Antibody Fv variants against a Bacillota HPr domain-containing protein

The target was an HPr domain-containing protein from Bacillota: MRERKIKMTPAEVQNFVNEASKCDFDIDISYNHYIVDAKSILGVMGLDFRSILTLQYAGHNDEFERYVSRLAIA

The starting Fv, numbered sequentially along each chain, was: VH: QVQLQESGAGLVKPSETLSLTCGVAGGSISGYFWSWIRQPPGKGLEWIGEIDDDGIKFYNPSLKSRVTISVDTSKSQFSLKLSSVTAADTAVYYCARAPYGRDSGEKMDYWGQGTLVTVSS VL: DIQMTQSPSILSASVGDRVTITCRASQSIGNFLAWYQQKPGKAPTLVIYDASKLASGVPSRFSGTESGTEFTLTISSLQPDDFATYYCQQTLGIPFTFGQGTKLEIK

A model of the two together, with the target as the first chain:
């Protein structure tokens, strides 16, 4: 299980969902106890973009990992 | 300021392994991807791959089966190995720095001077 | 892989000219594009990143713009130091592909 701390702007949502959707494994994005499917554009649009978000997934995709690195906080 | 310098053998025989090292001076190795890029004489640029200081790495899929990039943080160095070389691998090889993370921008802001590697019998 | 197509391949111009170089991506890449300058025998140097942001130490006569999948590098008043080959690079996803280059020559 991989965990990444990220920040995202509303303008980045479409690209993020597109990259997540290319993965053949589930990806969750959350803040506090609120958990959203990273492949759902409506779900991701409903996130609090002022908050630090947590990505969680068990699979691996090089393109997704590289994309997420640009959003990383730490 | 940050300085990068490539080193390694300038001549490699076909089917053998190309091996280069990039030394990093004058700055932190942390917080960056360290990249290899190559340019055949008189031609354009090809991104080979990158590694960060934690050893997380990404390779050009066209080269992935032959490429190994590694980092030695204690020596502030990172390296490239390219196996099973042919004449098509003759190029100037550059190392470069790419910051990552929020608000850093996607760029390769510092490059080494480059080193020519010729693949010839 | 995302293909980057530059035009023209060779551009002849005089000092003082305004020149533009274009780069077109084979798919949407947002603003994830960098421009590099390369002089003969030297490494590339960063000019523009994120499509329009000027790299540190780069003269303000350089600028970048985007429209859809088409990106332009503009030099507003060409100086002798600007004669070089220019490359675009998409920075959205691996492999981070470069355009084939535009050689800017003295007319």
């Amino acid at each position: 299980m991989r965990e990444r701390k990220i920040k995202m702007t509303p303008a980045e949502v479409q690209n993020f969902v597109n990259e997540a959707s290319k993965c053949d494994f589930d990806i969750d994005i959350s803040y506090n106890h609120y958990i959203v499917d990273a492949k759902s554009i409506l779900g991701v649009m409903g996130l609090d973009f002022r908050s630090i978000l947590t990505l969680q997934y068990a699979g691996h995709n090089d393109e997704f990992e590289r994309y997420v690195s640009r959003l990383a906080i730490a | 300021q940050v300085q990068l310098q490539e080193s390694g053998a300038g001549l490699v025989k076909p089917s053998e392994t190309l091996s280069l090292t990039c030394g990093v001076a004058g700055g932190s190795i942390s917080g960056y991807f360290w990249s290899w890029i190559r340019q055949p004489p008189g031609k354009g640029l090809e991104w080979i791959g990158e590694i960060d200081d934690d050893g997380i790495k990404f390779y050009n899929p066209s080269l992935k089966s032959r490429v190994t990039i590694s980092v030695d943080t204690s020596k502030s160095q990172f390296s490239l190995k390219l196996s099973s070389v042919t004449a098509a691998d003759t190029a100037v090889y550059y190392c470069a720095r790419a910051p990552y993370g929020r608000d850093s921008g996607e760029k390769m802001d510092y490059w080494g001077q480059g080193t020519l590697v010729t693949v010839s019998s | 892989d995302i293909q980057m197509t530059q035009s023209p391949s060779i551009l002849s111009a005089s000092v003082g000219d305004r020149v533009t170089i274009t780069c077109r991506a084979s798919q949407s890449i947002g603003n994830f594009l960098a421009w590099y300058q390369q002089k003969p025998g030297k490494a590339p140097t960063l000019v523009i990143y994120d499509a329009s942001k000027l790299a540190s130490g780069v003269p303000s006569r350089f600028s970048g713009t985007e429209s859809g999948t088409e990106f332009t590098l503009t030099i507003s008043s060409l100086q002798p130091d600007d004669f070089a080959t220019y490359y675009c690079q998409q920075t959205l996803g691996i492999p981070f592909t470069f355009g084939q280059g535009t050689k800017l020559e003295i007319k």

All structures and outcomes here were predicted by a model, and none was tested experimentally.

The first mutant combined heavy F58->K and light F32->Q. Heavy F58, in CDR-H2, had rested against target D62, E65 and R66, and light F32, in CDR-L1, against target R70. Once these swaps were made, the predicted interaction was severely undermined. No reliable pose emerged, suggesting that at least one ring supplied packing that a flexible polar chain could not.

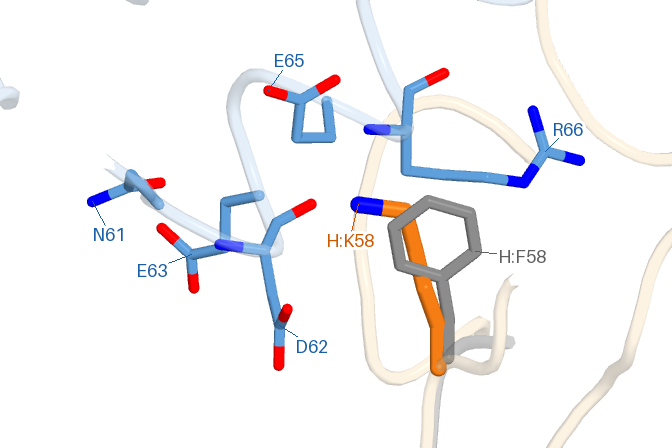
Heavy F58->K overlaid on the earlier pose near target D62, E65 and R66, with the old side chain gray, the new orange and target residues blue. These views use one predicted model apiece and draw its polar contacts as dashes; only those that persist from model to model count as bonds in the text.

Heavy F58->H came with heavy R102->A, whose CDR-H3 arginine had formed a salt bridge with target E12 and touched K7, L71, A72 and I73. When introduced into the starting design, the pair greatly impaired modelled binding. The complex was uncertain, plausibly because alanine lacked arginine's reach and charge, though the histidine may have contributed.

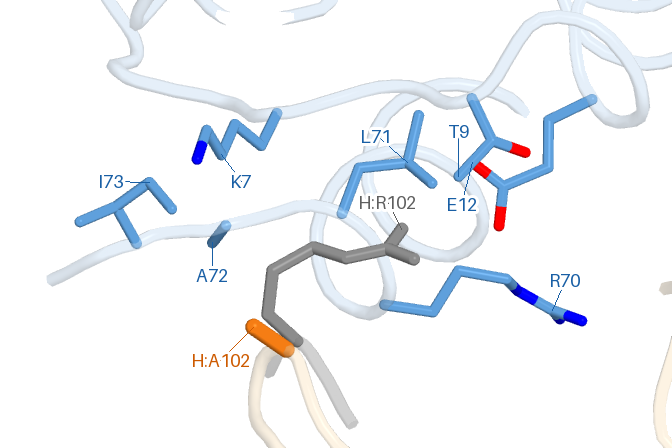
Heavy R102->A overlaid on the earlier pose near target K7, E12, L71 and I73.

Light F32->W and light I94->L changed the ring against target R70 and a CDR-L3 residue against target D62, E63 and R66. This mutant's predicted grip was far tighter, and it became the running best. Both new residues kept the same partners, so a broader ring or differently branched chain probably fitted better, but neither swap was isolated.

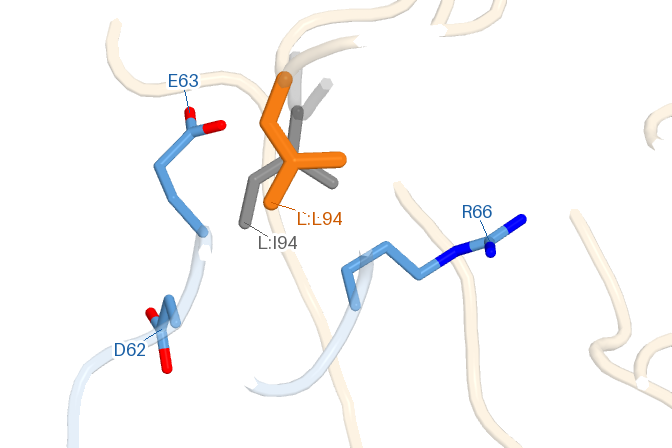
Light I94->L beside target D62, E63 and R66.

Heavy F58->Y added a hydroxyl near target D62, E65 and R66, while heavy G101->D replaced a CDR-H3 glycine hydrogen-bonded, backbone to backbone, with target S69. Once both were made, the computed interaction was much weaker than in the running best. No dependable pose remained; perhaps the loop needed glycine's small size or flexibility.

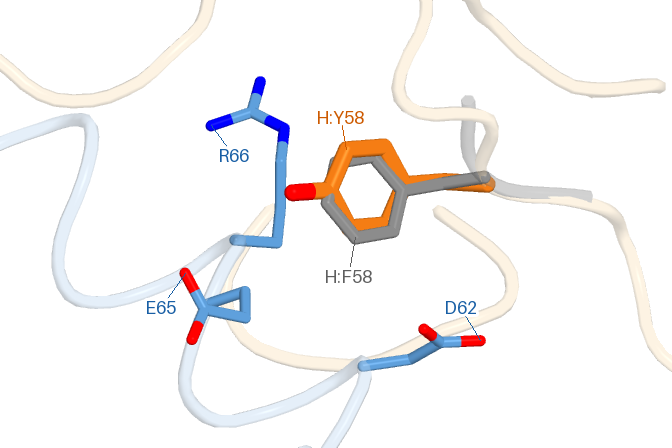
Heavy F58->Y overlaid on the earlier pose near target D62, E65 and R66.

Heavy E106->K reversed a CDR-H3 charge that had paired with target R66 and lain against R70. Introduced alone, it sharply impaired predicted binding. The Fv could not be placed with confidence, consistent with repulsion between lysine and those arginines.

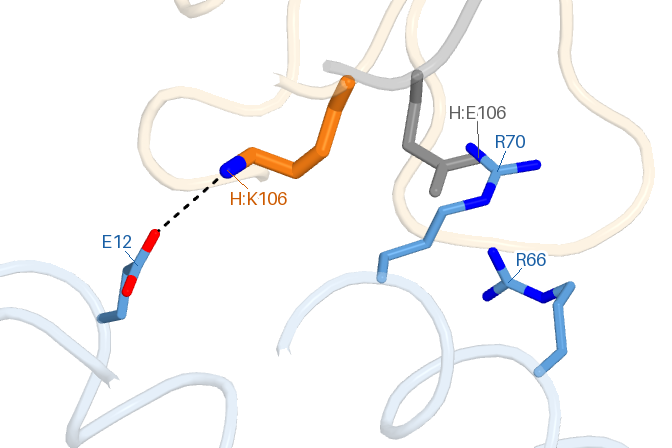
Heavy E106->K with target E12, R66 and R70.

Heavy F58->L and heavy G101->E replaced the ring over target D62, E65 and R66 and the glycine bonded to target S69. The mutant's expected grip was far looser than that of the running best. Its pose was unresolved, and although an acid again replaced the glycine, either swap could have been responsible.

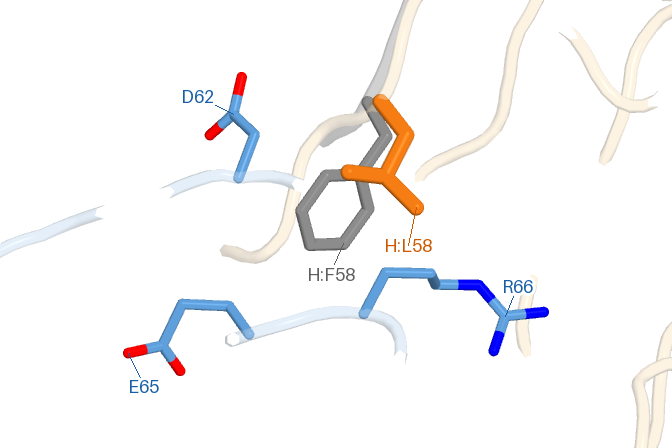
Heavy F58->L overlaid on the earlier pose near target D62, E65 and R66.

Heavy E106->I put a branched hydrocarbon where glutamate had met target R66 and R70. Once it was made, the modelled interaction was badly undermined. No trustworthy pose showed why, leaving lost charge and awkward branching near the backbone as possibilities.

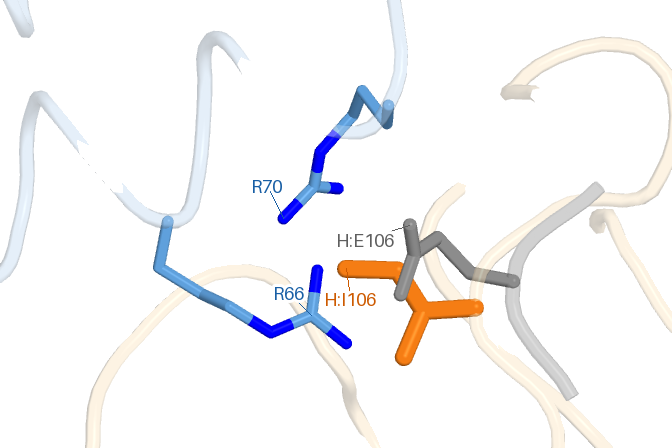
Heavy E106->I overlaid on the earlier pose near target R66 and R70.

Heavy F58->Y was next paired with light L94->D; both old residues had touched target D62 and R66, and the leucine also E63. When introduced into the running best, they impaired predicted binding and were dropped. The tyrosine hydrogen-bonded to the backbone of target D62 and the aspartate paired with R66, but heavy E106 lost its bridge to that arginine, and backbone bonds to target R70 disappeared. The new acid may have competed for the arginine and shifted the interface.

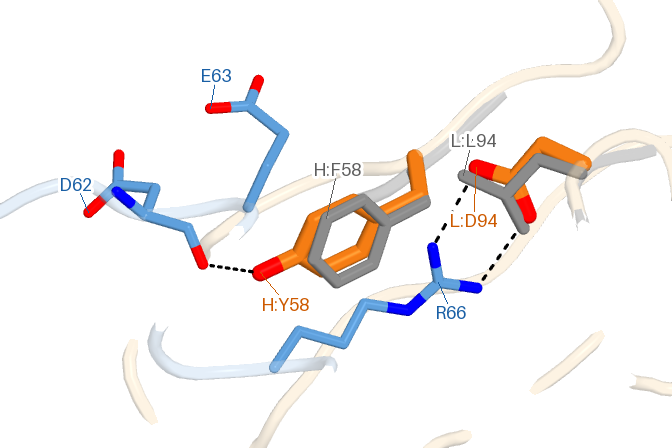
Heavy F58->Y and light L94->D near target D62, E63 and R66, with the old binder overlaid on the new pose.

Light L92->Y changed a CDR-L3 residue that had touched target Y67 and bonded through its backbone to target R70. This mutant's computed grip was tighter, making it the running best. Tyrosine still met target Y67, reached N15 and hydrogen-bonded to E19, while light S28 and W32 gained contacts. That wider coverage of the target's helices probably outweighed the backbone bonds lost at target R70.

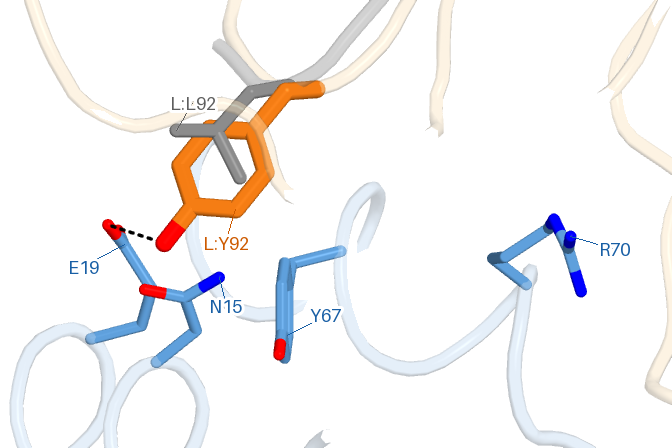
Light L92->Y among target N15, E19, Y67 and R70.

Heavy F58->Y, at the ring against target D62, E65 and R66, then accompanied light G30->L, whose CDR-L1 glycine had only grazed target N15. Once both were made, the predicted interaction was strengthened, and both were carried forward. Leucine lay against target E12 and N15, light Y92 gained a hydrogen bond to target N15, and heavy Y58 retained target D62 and R66. Filling the space beside the glycine plausibly helped, though the swaps' effects were not separated.

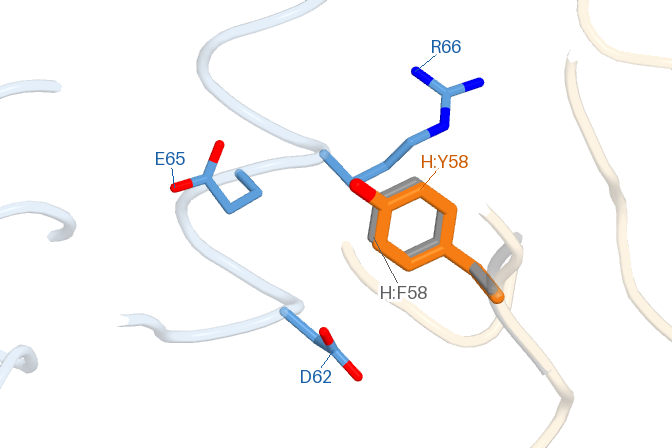
Heavy F58->Y beside target D62, E65 and R66.

Heavy R102->Q replaced the arginine that had bridged to target E12 and leaned on K7, L71 and I73. When introduced into the running best, it impaired modelled binding. Glutamine kept the bonds to the target's backbone but lost the salt bridge and the packing against target L71 and I73, suggesting that charge and length mattered.

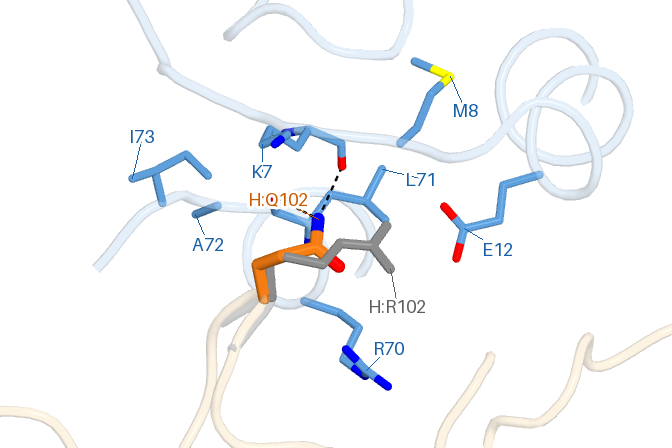
Heavy R102->Q with target K7, E12, L71 and I73.

Heavy R102->I and light Y92->S replaced that same arginine and the tyrosine spanning target N15, E19 and Y67. The mutant's predicted grip was much looser than before. No convincing pose was found, and the shorter side chains presumably could not reach their former partners.

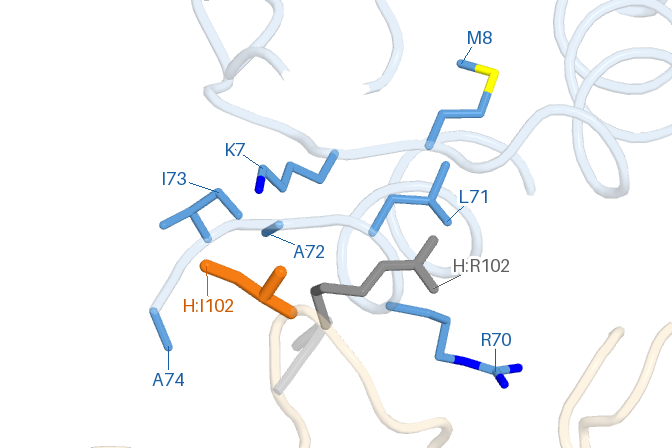
Heavy R102->I overlaid on the earlier pose near target K7, L71 and I73.

Light L30->F enlarged the residue against target E12 and N15, and light G93->A altered a CDR-L3 glycine without lasting target contact. Once these were made, the computed interaction was greatly weakened. Phenylalanine touched target N15 but not E12, light S28 lost its hydrogen bond, and alanine found no steady partner. Either the ring's bulk or a stiffer loop may have disturbed the fit.

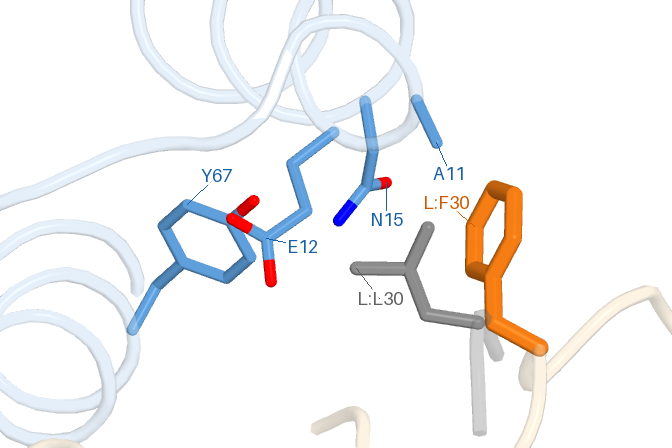
Light L30->F near target A11, E12, N15 and Y67.

Heavy E106->M removed the acid that by then bridged both target R66 and R70. When introduced, it had essentially no effect on predicted binding, and the running best kept glutamate. Methionine still lay against target R70 without either bridge. Beside the lysine and isoleucine results, this suggested that an unbranched chain without positive charge sufficed, although those swaps were made in an earlier design.

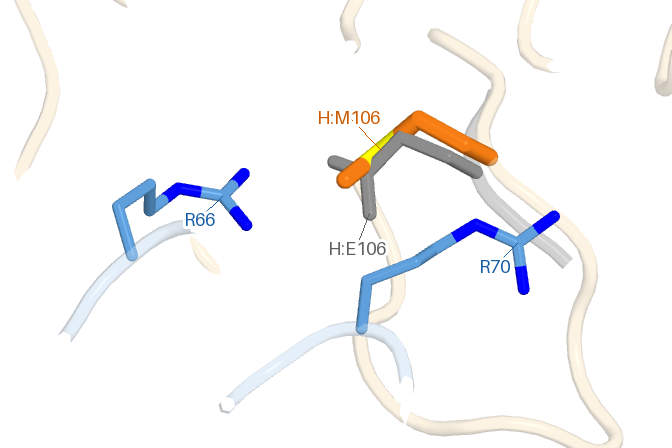
Heavy E106->M beside target R66 and R70.

Heavy R102->Q was combined with light F96->I, replacing the partner of target E12 and a CDR-L3 ring against target R66. This mutant's expected grip was far looser than that of the running best. It had no well-defined pose, and since glutamine alone had cost less, losing the ring probably added to the damage.

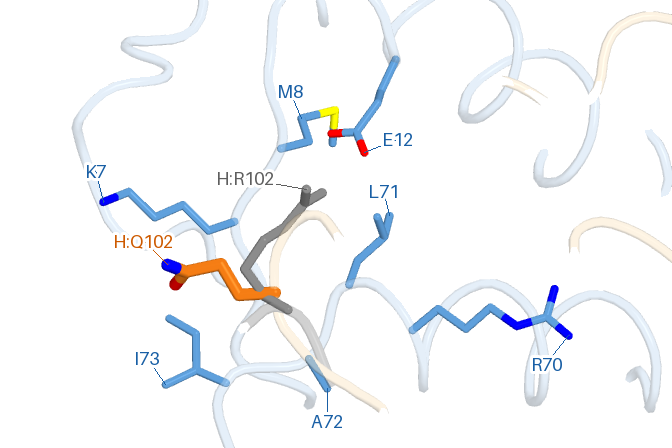
Heavy R102->Q near target K7, E12, L71 and I73.

The best design overall carried heavy F58->Y and light G30->L, F32->W, L92->Y and I94->L, and was predicted to bind far better than the start: VH: QVQLQESGAGLVKPSETLSLTCGVAGGSISGYFWSWIRQPPGKGLEWIGEIDDDGIKYYNPSLKSRVTISVDTSKSQFSLKLSSVTAADTAVYYCARAPYGRDSGEKMDYWGQGTLVTVSS VL: DIQMTQSPSILSASVGDRVTITCRASQSILNWLAWYQQKPGKAPTLVIYDASKLASGVPSRFSGTESGTEFTLTISSLQPDDFATYYCQQTYGLPFTFGQGTKLEIK

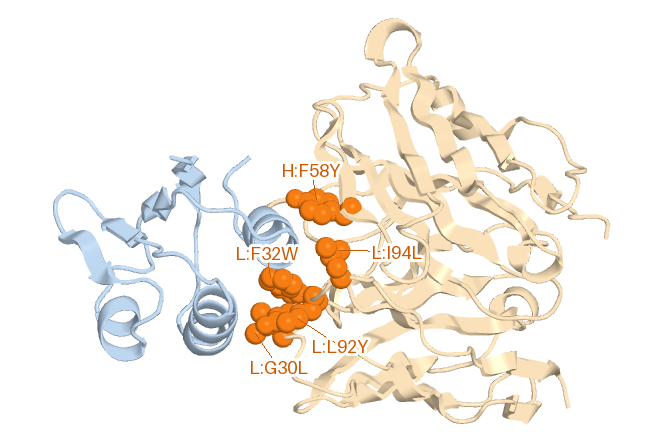
The whole final complex, with the target pale blue, the binder pale orange and side chains differing from the start as orange spheres.

The predictions favored surrounding target R66 and R70 with rings and well-placed acids: aromatics at heavy 33 and 58 and light 32 and 96, leucine at light 94, and the salt bridge from heavy E50, although heavy 33 and 50 were never varied. Heavy 106 accepted glutamate or methionine. They also favored glycine at heavy 101, arginine at heavy 102 to reach target E12, and tyrosine at light 92 with leucine at light 30 to cover the helix around target N15. They disfavored lysine or isoleucine at heavy 106 and shorter neutral residues at heavy 102. On the weaker evidence of paired swaps, they also argued against acids at heavy 101 or light 94, removing interface rings, and further bulk at light 30 and 93.